# Shaping a nanobody for a Helicobacter TfoX domain

The site on this TfoX N-terminal domain-containing protein from Helicobacter posed a problem of mixed chemistry. Its strands and loops set aromatic and sulfur-containing side chains among charged ones, so a binder had to cover oily surface while compensating any polar groups it took away from water.

Target sequence: MATSKEYKDYVLEQLQECAAGLSEGSNGRLESYTFSARKMFGEYCVYIQDSTSMQKPKALFLLCDECVFLKQYVCLDSLLEHCQKGKPYPGAKEWWIIDIDSKELLQEIITNLAPILCAKNAL

Starting nanobody (VHH) sequence: QWQLVESGGGLVQAGGSLRLSCTASGFTVSDAITGWYRQTAGNEREWVAFIRPGGEKKYADSVKGRFTISRDNAKNTVYLQMNSLKPEDTAVYYCAADSFEEMRESWGQGTPVTVSS

Folding the sequences together gives this model.
């Protein structure tokens, strides 16, 4: 099963709403992030970019079979300790499967991960 | 820069075979998802077959059992063997490669395949 354009659009909408919601209760740092996606062979990769940076977007999620996959970054080990895991495709390592409908979870993920992915010297 | 060059397209009778080749430069094919799309007039491109870095192959239902994708890493080349061709396989075939980590994709120029009845 592939990932539909409609599901990809929904994921992007959830991320943008998450960023906008956090800026209302914070210093606005999350609102500086923008999200985009590219399709590849029936699946999508979702990217995050710091709108104040000239660095290119960084991979955030893989969308496979209408599931949201996130690499197991150590900075998220405590947050996602009980998170379901799965392989986005046969032969891949296990990734965390993210509940895209949980806005609180998304906010925590972005708050902790985005500065690391979008750091000016990050490669 | 990433480049893909296709060859092997042409005119063939129904029931015949063609072998498409796609040679990459600027990157190693085994580091990317590589494969083939096709496009008929008035329609969006649709994927046909692809091979992942780890070697997993996938096929669209319409070509399973007739088409075979393969990869020769020494020649940095991906092949599509098309057997038992049907008029509905007529399309422009595009080689494509993508790396999510590098946010990078490349497409070939397209090679026309015409299957006559």
């Amino acid at each position: 099963m592939a990932t539909s354009k409609e599901y990809k659009d929904y994921v992007l909408e959830q991320l943008q709403e998450c960023a906008a919601g956090l800026s209302e209760g914070s210093n606005g740092r999350l609102e500086s992030y923008t999200f985009s996606a590219r399709k590849m062979f029936g699946e999508y990769c979702v990217y995050i970019q710091d709108s104040t940076s000239m660095q290119k977007p960084k991979a955030l999620f893989l969308l496979c079979d209408e599931c949201v996959f996130l690499k197991q970054y150590v900075c998220l080990d405590s947050l996602l300790e009980h998170c379901q895991k799965g392989k986005p495709y046969p032969g891949a390592k296990e990734w965390w499967i993210i509940d895209i409908d949980s806005k609180e979870l998304l906010q925590e993920i972005i708050t902790n991960l985005a500065p690391i992915l979008c750091a000016k010297n990050a490669l | 820069q990433w480049q893909l060059v296709e060859s092997g397209g042409g005119l063939v009778q129904a029931g015949g075979s063609l072998r498409l080749s796609c040679t990459a430069s600027g990157f190693t094919v085994s580091d990317a998802i590589t494969g083939w799309y096709r496009q008929t007039a008035g329609n969006e491109r649709e994927w046909v077959a692809f091979i992942r870095p780890g070697g997993e192959k996938k096929y669209a239902d319409s070509v399973k059992g007739r088409f075979t994708i393969s990869r020769d890493n020494a020649k940095n080349t991906v092949y599509l063997q098309m057997n038992s061709l049907k008029p509905e396989d007529t399309a422009v075939y595009y080689c494509a490669a993508d790396s999510f980590e590098e946010m990078r994709e490349s497409w070939g120029q397209g090679t026309p395949v015409t299957v006559s009845s």

None of these binders was made or assayed, and all structures and binding effects are predictions. Residues are numbered sequentially along each chain, without antibody numbering. Each mutant was built from and compared with the working design, meaning the best design so far.

## Lys58Arg

With Lys58Arg in CDR2, the nanobody ranked about the same. The starting design had no reliable placement on the target, and the new arginine found no lasting partner there. This exchange of one positive side chain for another was not kept.

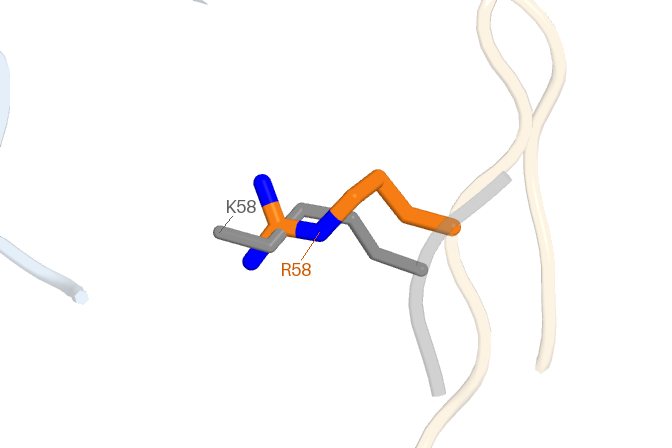
Lys58Arg is shown with the old side chain in gray and the new in orange, while target residues, blue in the close-ups, are too distant to appear. In every panel, a dashed line is a polar contact in that particular model; the text follows the consensus of the predictions, so the two can differ.

## Ala96Asn

Ala96Asn, at the base of CDR3, ranked lower. A methyl group became a larger, polar amide, but neither version docked convincingly, so contacts could not explain the difference.

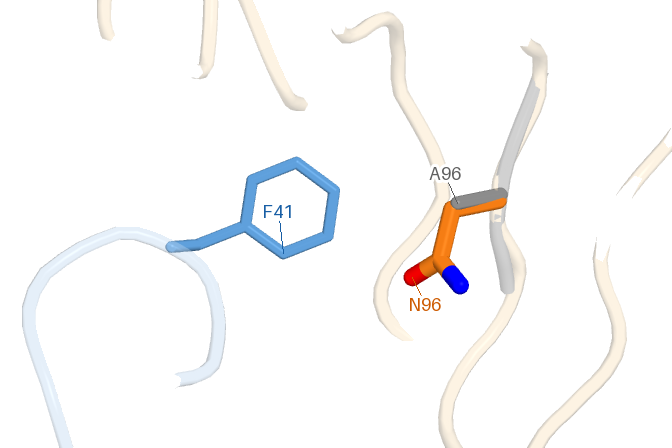
Ala96Asn is shown near target Phe41, with the old binder laid onto the new pose.

## Glu101Ala

The CDR3 mutation Glu101Ala was predicted to weaken binding. It removed a negative charge and most of the side chain. With the placement still uncertain, no particular lost interaction could be blamed, and the glutamate stayed.

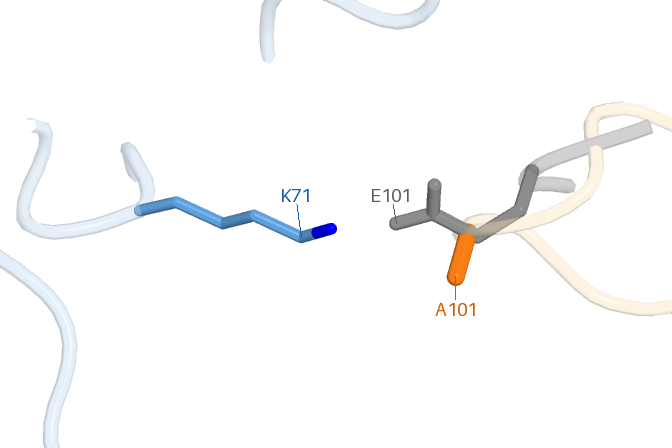
Glu101Ala is shown beside target Lys71.

## Gly35Met, Phe50Trp and Glu56Leu

Combining Gly35Met in CDR1 with Phe50Trp and Glu56Leu in CDR2 lowered the ranking. All three added hydrophobic bulk without producing a defined complex. Their effects could not be separated, and the starting sequence remained the working design.

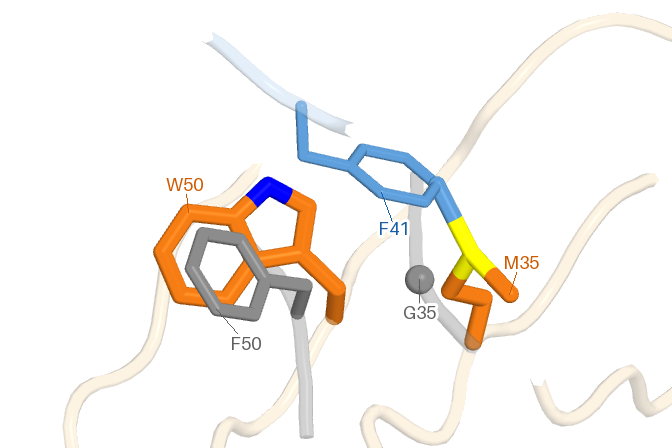
Phe50Trp and Gly35Met are shown with target Phe41.

## Phe100Tyr

Phe100Tyr in CDR3 was predicted to strengthen binding, and the mutant became the working design. The nanobody now took up a defined position. Its Tyr100 lay against target Met40 and Cys45 and hydrogen-bonded to the backbone of target Met40 and Glu43, while its own backbone bonded to target Tyr47. The added hydroxyl probably helped by giving the ring more reach and a polar anchor.

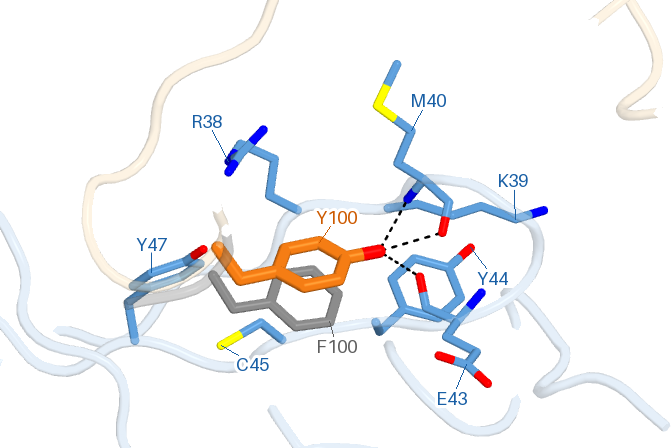
Phe100Tyr is shown among target Arg38, Met40, Glu43, Cys45 and Tyr47.

## Asp98Val and Met103Asp

The CDR3 pair Asp98Val and Met103Asp ranked higher and was carried forward. Binder Asp98 had touched target Met40 and formed a salt bridge with target Arg38; valine gave up the bridge and covered both Met40 and Phe41. Binder Met103 had rested on target Arg38, Tyr47 and Pro57, whereas aspartate met target Ala59 and hydrogen-bonded to its backbone.

The nanobody also shifted, bringing its Ile33 and Pro53 onto target Tyr89 and its Ala96 onto target Phe41. In exchange, binder Trp47 left target Phe41, binder Ser99 lost its backbone bond to target Arg38, and binder Tyr100 stopped packing against target Met40. Valine plausibly suited its oily neighbours better than a carboxylate had, but neither mutation could be credited alone.

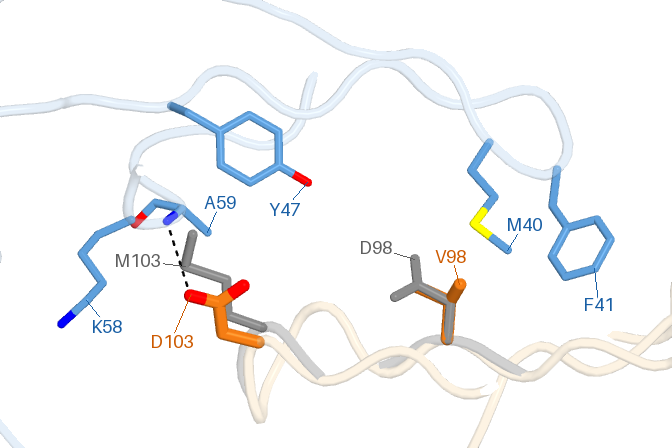
Met103Asp and Asp98Val are shown with target Met40, Phe41, Tyr47 and Ala59, the old binder superimposed on the new pose.

## Ile33Leu, Arg52Ser and Glu56Leu

Ile33Leu in CDR1, with Arg52Ser and Glu56Leu in CDR2, left predicted binding essentially unchanged and was not adopted. The leucines kept their predecessors' contacts, at position 33 with target Phe41 and Tyr89 and at position 56 with target Pro90. Serine traded the arginine's salt bridge to target Glu43 and contact with Tyr89 for a hydrogen bond to the Pro90 backbone.

Elsewhere, binder Trp47 reached target Phe41 as binder Ala96 left it, and binder Tyr100 and Asp103 lost hydrogen bonds to the target backbone. Gains and losses may have offset each other.

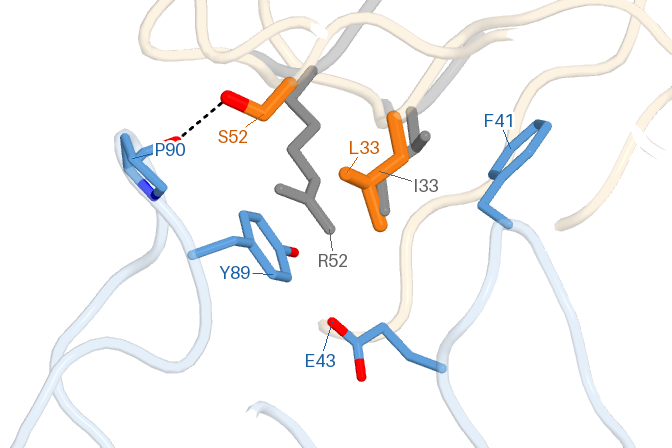
Arg52Ser and Ile33Leu are shown with target Phe41, Glu43, Tyr89 and Pro90.

## Gly35Tyr and Glu101Thr

The mutant carrying Gly35Tyr and Glu101Thr ranked far lower. Binder Gly35 had only grazed target Phe41, while binder Glu101 had lain along target Lys93 and Trp95, making backbone-mediated hydrogen bonds with Lys71 and Lys93. No dependable binding position survived. A ring in place of glycine may have crowded Phe41, although shortening residue 101 could also have contributed.

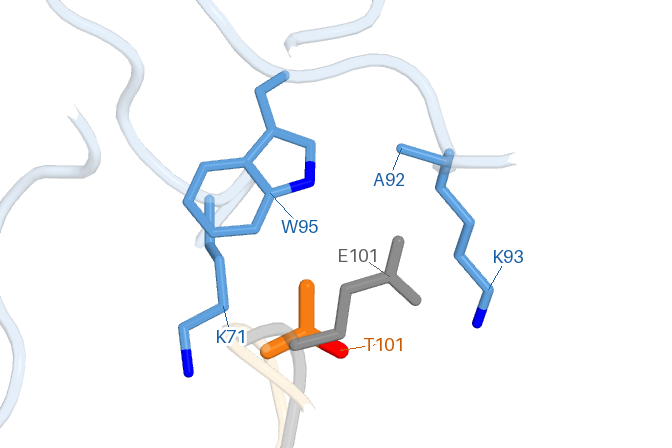
Glu101Thr is shown with target Lys71, Ala92, Lys93 and Trp95, the mutant laid onto the earlier pose.

## Gly35Met

On its own, Gly35Met was predicted to weaken binding greatly. The defined complex again disappeared, this time through position 35 alone. The glycine's faint contact with target Phe41 probably understated its role: having no side chain, it may have left the space that the target's ring needed.

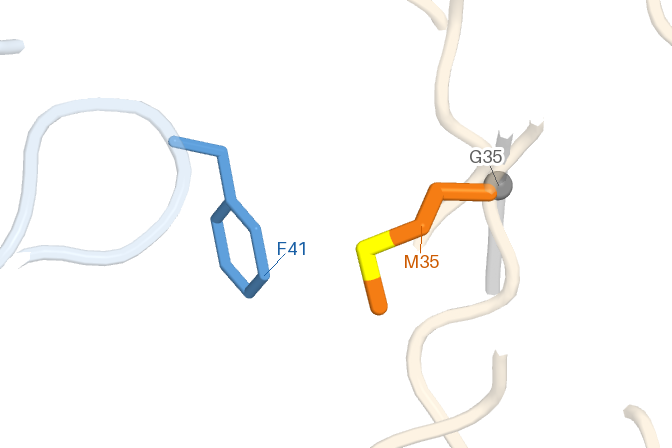
Gly35Met is shown next to target Phe41.

## Ile33Asp, Glu56Met and Glu105Leu

Ile33Asp, Glu56Met and Glu105Leu, one in each CDR, together ranked much lower. Binder Ile33 had covered target Phe41 and Tyr89, binder Glu56 had touched target Pro90, and binder Glu105 had paired with target Arg38 while resting on Met40. The mutant could not be placed reliably. Putting a charge against aromatic rings and removing a salt bridge were both plausible causes.

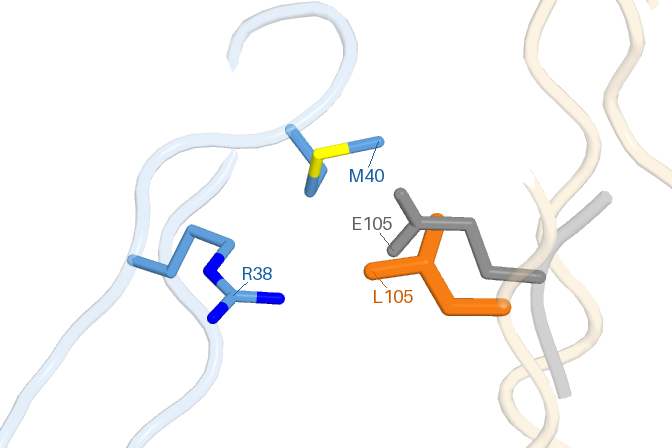
Glu105Leu is shown with target Arg38 and Met40.

## Val98Tyr, Glu101Asp and Asp103Lys

With Val98Tyr, Glu101Asp and Asp103Lys in CDR3, the nanobody was predicted to bind more weakly. Its Tyr98 kept target Met40 but left Phe41 for Arg38 and a hydrogen bond to Tyr47. Its Asp101 formed a salt bridge with target Lys71 but no longer reached Lys93 or Trp95, and its Lys103 lay on target Tyr47 and Pro57 instead of Ala59.

The whole binder moved, gaining backbone hydrogen bonds but drawing its Ile33 and Pro53 away from target Tyr89. The new polar contacts apparently did not repay what was lost.

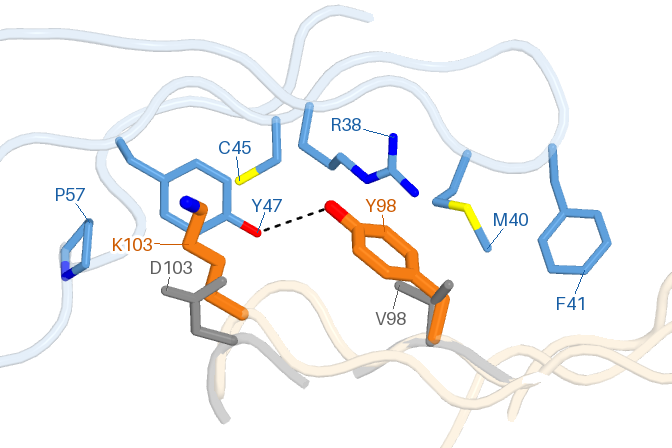
Val98Tyr and Asp103Lys are shown with target Arg38, Met40, Phe41, Tyr47 and Pro57, the old binder laid onto the new pose.

## Arg52Leu and Gly54Tyr

Arg52Leu and Gly54Tyr in CDR2 gave a mutant that ranked lower. Leucine touched target Pro90 in place of the arginine's contacts with Glu43 and Tyr89. Tyrosine settled against target Gly91, which the glycine had only brushed, and small contact changes extended into CDR3. The missing salt bridge was unlikely to be the whole explanation, since the mutant containing Arg52Ser had lost it too and held its rank.

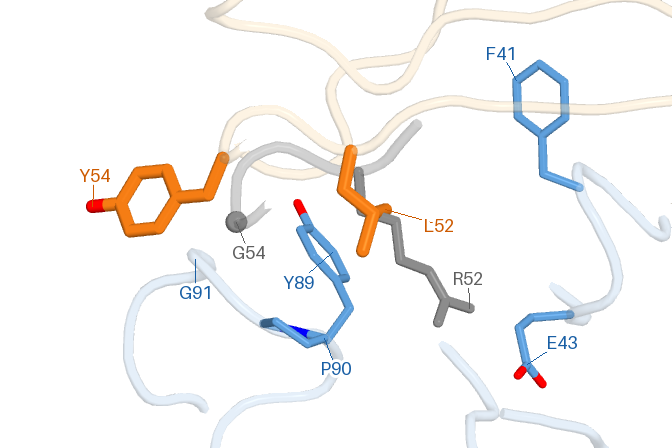
Arg52Leu and Gly54Tyr are shown with target Phe41, Glu43, Tyr89, Pro90 and Gly91.

## Glu105Asp

The CDR3 mutant Glu105Asp was predicted to bind more tightly and became the working design. Aspartate preserved both the salt bridge to target Arg38 and the contact with target Met40. In the binder's framework, Trp47 gained target Phe41 and Tyr37 lost target Met40, while binder Glu101 gave up its bond to the backbone of target Lys93. These contacts did not clearly explain the gain, though a shorter acid may have held the same charge pair with less flexibility to lose.

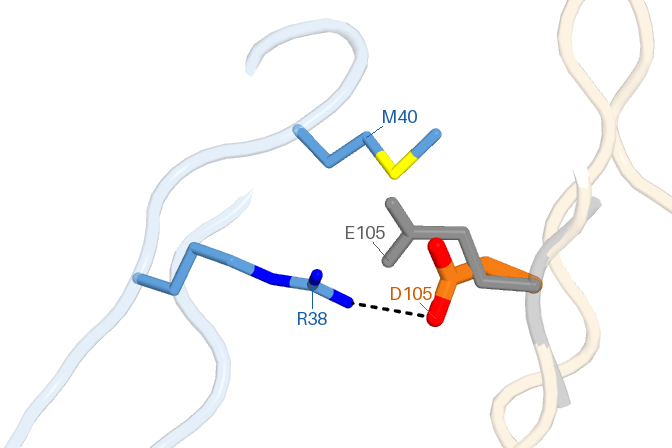
Glu105Asp is shown beside target Arg38 and Met40.

## Ser99Asn, Tyr100Trp and Glu102Ile

Together, Ser99Asn, Tyr100Trp and Glu102Ile ranked higher, and all three were kept. Binder positions 99 and 102 made no persistent target contact before or after. Binder Tyr100 had touched target Cys45, Leu62 and Trp95 and bonded to the Met40 backbone. Tryptophan lost that bond and the Trp95 contact, but spread across target Arg38, Met40, Cys45 and Leu62. Binder Asp103 meanwhile switched its hydrogen bond from the backbone of target Ala59 to target Tyr47.

The broader ring was a plausible source of the gain, but it was never tried alone, and its neighbours could have altered the loop's shape.

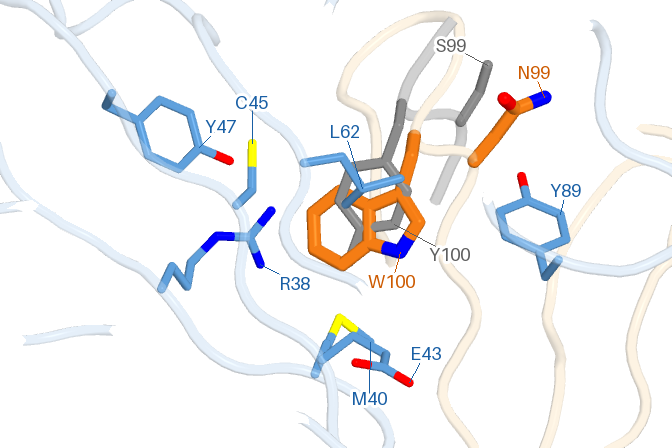
Tyr100Trp and Ser99Asn are shown with target residues including Arg38, Met40, Cys45, Tyr47 and Leu62.

## Asp103Leu

Asp103Leu was predicted to weaken binding sharply. In the working design, the aspartate formed a salt bridge with target Arg38, hydrogen-bonded to target Tyr47 and sat against Tyr47 and Ala59. Leucine retained only the Ala59 contact, and binder Glu101 lost a hydrogen bond to target Trp95. Because leucine branches much as aspartate does, the loss pointed to the carboxylate as the valuable feature.

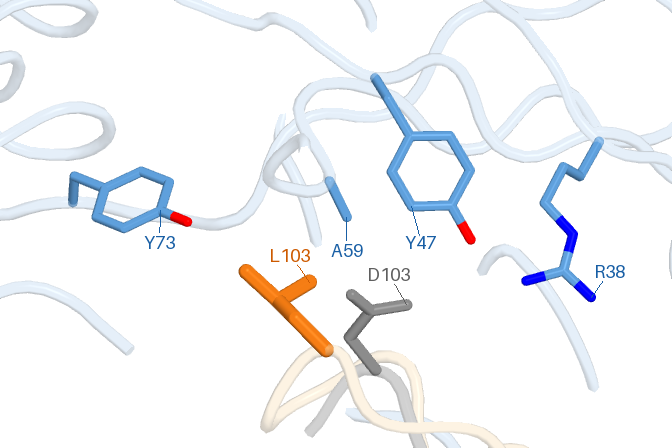
Asp103Leu is shown among target Arg38, Tyr47, Ala59 and Tyr73.

## Gly35Arg, Arg52Gln and Pro53Gln

The combination of Gly35Arg, Arg52Gln and Pro53Gln ranked far below the working design. Binder Arg52 and Pro53 had both leaned on target Tyr89, with the arginine also pairing with target Glu43, and the mutant had no settled position. Filling the space beside target Phe41 may have been enough, as with Gly35Met, so the result said little about the glutamines.

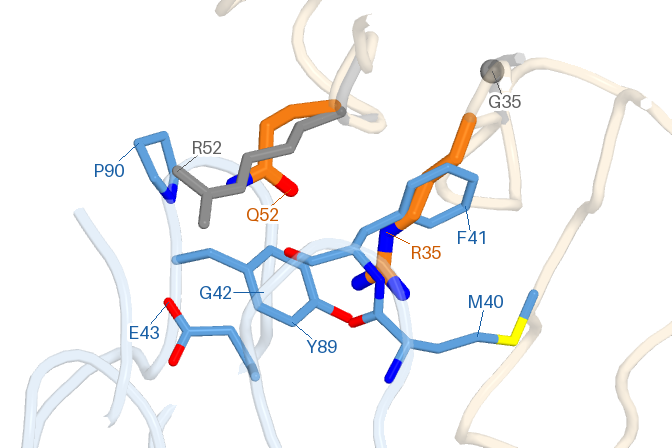
Arg52Gln and Gly35Arg are shown with target Phe41, Glu43, Tyr89 and Pro90, the mutant superimposed on the earlier pose.

## Phe50Pro and Glu101Arg

Introducing Phe50Pro and Glu101Arg lowered the ranking. Proline still touched target Phe41, though it offered a smaller surface and could have strained the binder's strand. Arginine kept the backbone bond to target Lys71 and the contact with target Lys93, but lost both packing and hydrogen bonding with target Trp95. It also brought positive charge near those lysines. Either mutation could have been responsible.

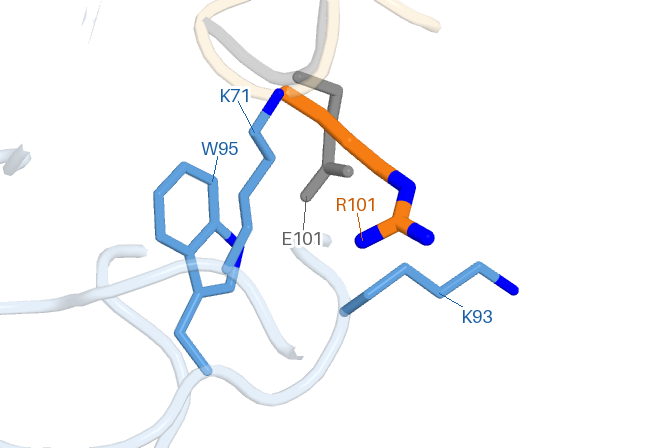
Glu101Arg is shown with target Lys71, Lys93 and Trp95.

## Gly54Leu and Ala96Phe

The mutant with Gly54Leu and Ala96Phe was predicted to bind far more weakly. Binder Gly54 had skimmed target Pro90 and Gly91, and binder Ala96 had sat against target Phe41. With both enlarged, the nanobody no longer docked convincingly. Crowding of Phe41 was a reasonable inference, although the leucine could not be ruled out.

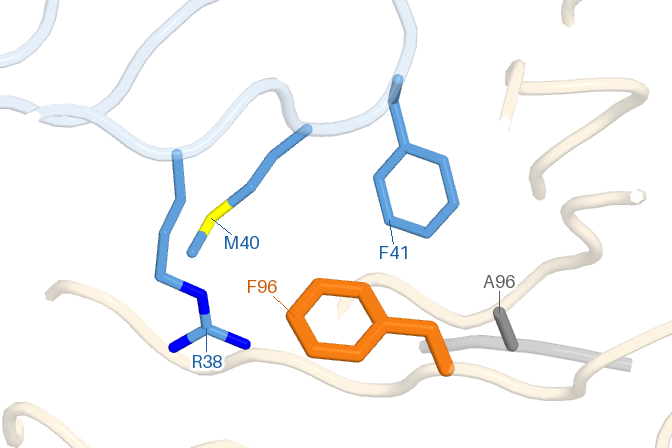
Ala96Phe is shown with target Arg38, Met40 and Phe41.

## Asp105Val

Asp105Val ranked lower and was set aside. Valine still touched target Met40 and lay against target Arg38, but could not form the salt bridge. Since aspartate had also outranked glutamate, this position appeared to favor a side chain that was both short and negative.

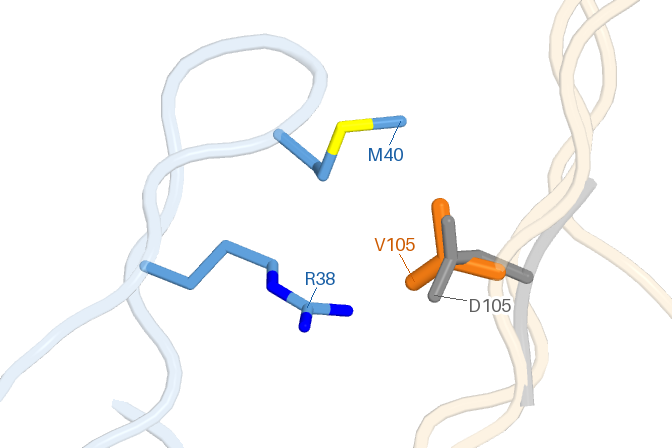
Asp105Val is shown beside target Arg38 and Met40.

## The resulting design

The best design carried Asp98Val, Ser99Asn, Phe100Trp (by way of tyrosine), Glu102Ile, Met103Asp and Glu105Asp, all in CDR3. It ranked far higher than the start, and its interface was predicted with moderate confidence.

Final sequence: QWQLVESGGGLVQAGGSLRLSCTASGFTVSDAITGWYRQTAGNEREWVAFIRPGGEKKYADSVKGRFTISRDNAKNTVYLQMNSLKPEDTAVYYCAAVNWEIDRDSWGQGTPVTVSS

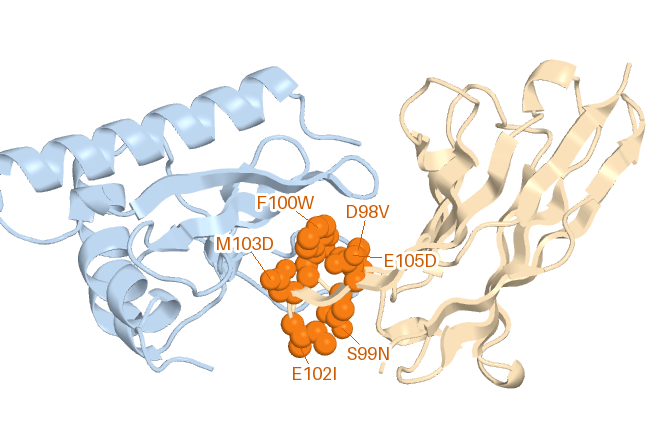
The whole final complex is shown with the target in pale blue, the binder in pale orange and the side chains that differ from the start as orange spheres.

## What this target wants from a binder

The predictions favored a hydrophobic cradle for target Phe41, formed by binder Ile33, Phe50, Ala96 and Val98 with framework Tyr37 and Trp47, and apparently kept open by Gly35. Binder Val98 and Trp107 covered target Met40, and a large aromatic residue at binder position 100 spanned target Met40, Cys45 and Leu62.

Around that core, they favored aspartates at binder positions 103 and 105 facing target Arg38, each supported by a single-mutation comparison, and glutamate at 101 beside target Lys93 and Trp95. Binder Ile33, Arg52, Pro53 and Glu56 covered target Tyr89 and Pro90, an edge that tolerated some substitution.

The clearest changes to avoid were a bulky side chain at binder position 35 and a hydrophobic replacement for either aspartate. Mutants that enlarged Ala96 or replaced Glu101 also consistently ranked lower. A charge at binder position 33 and bulk at 54 looked unfavorable as well, though these were only modelled alongside other mutations.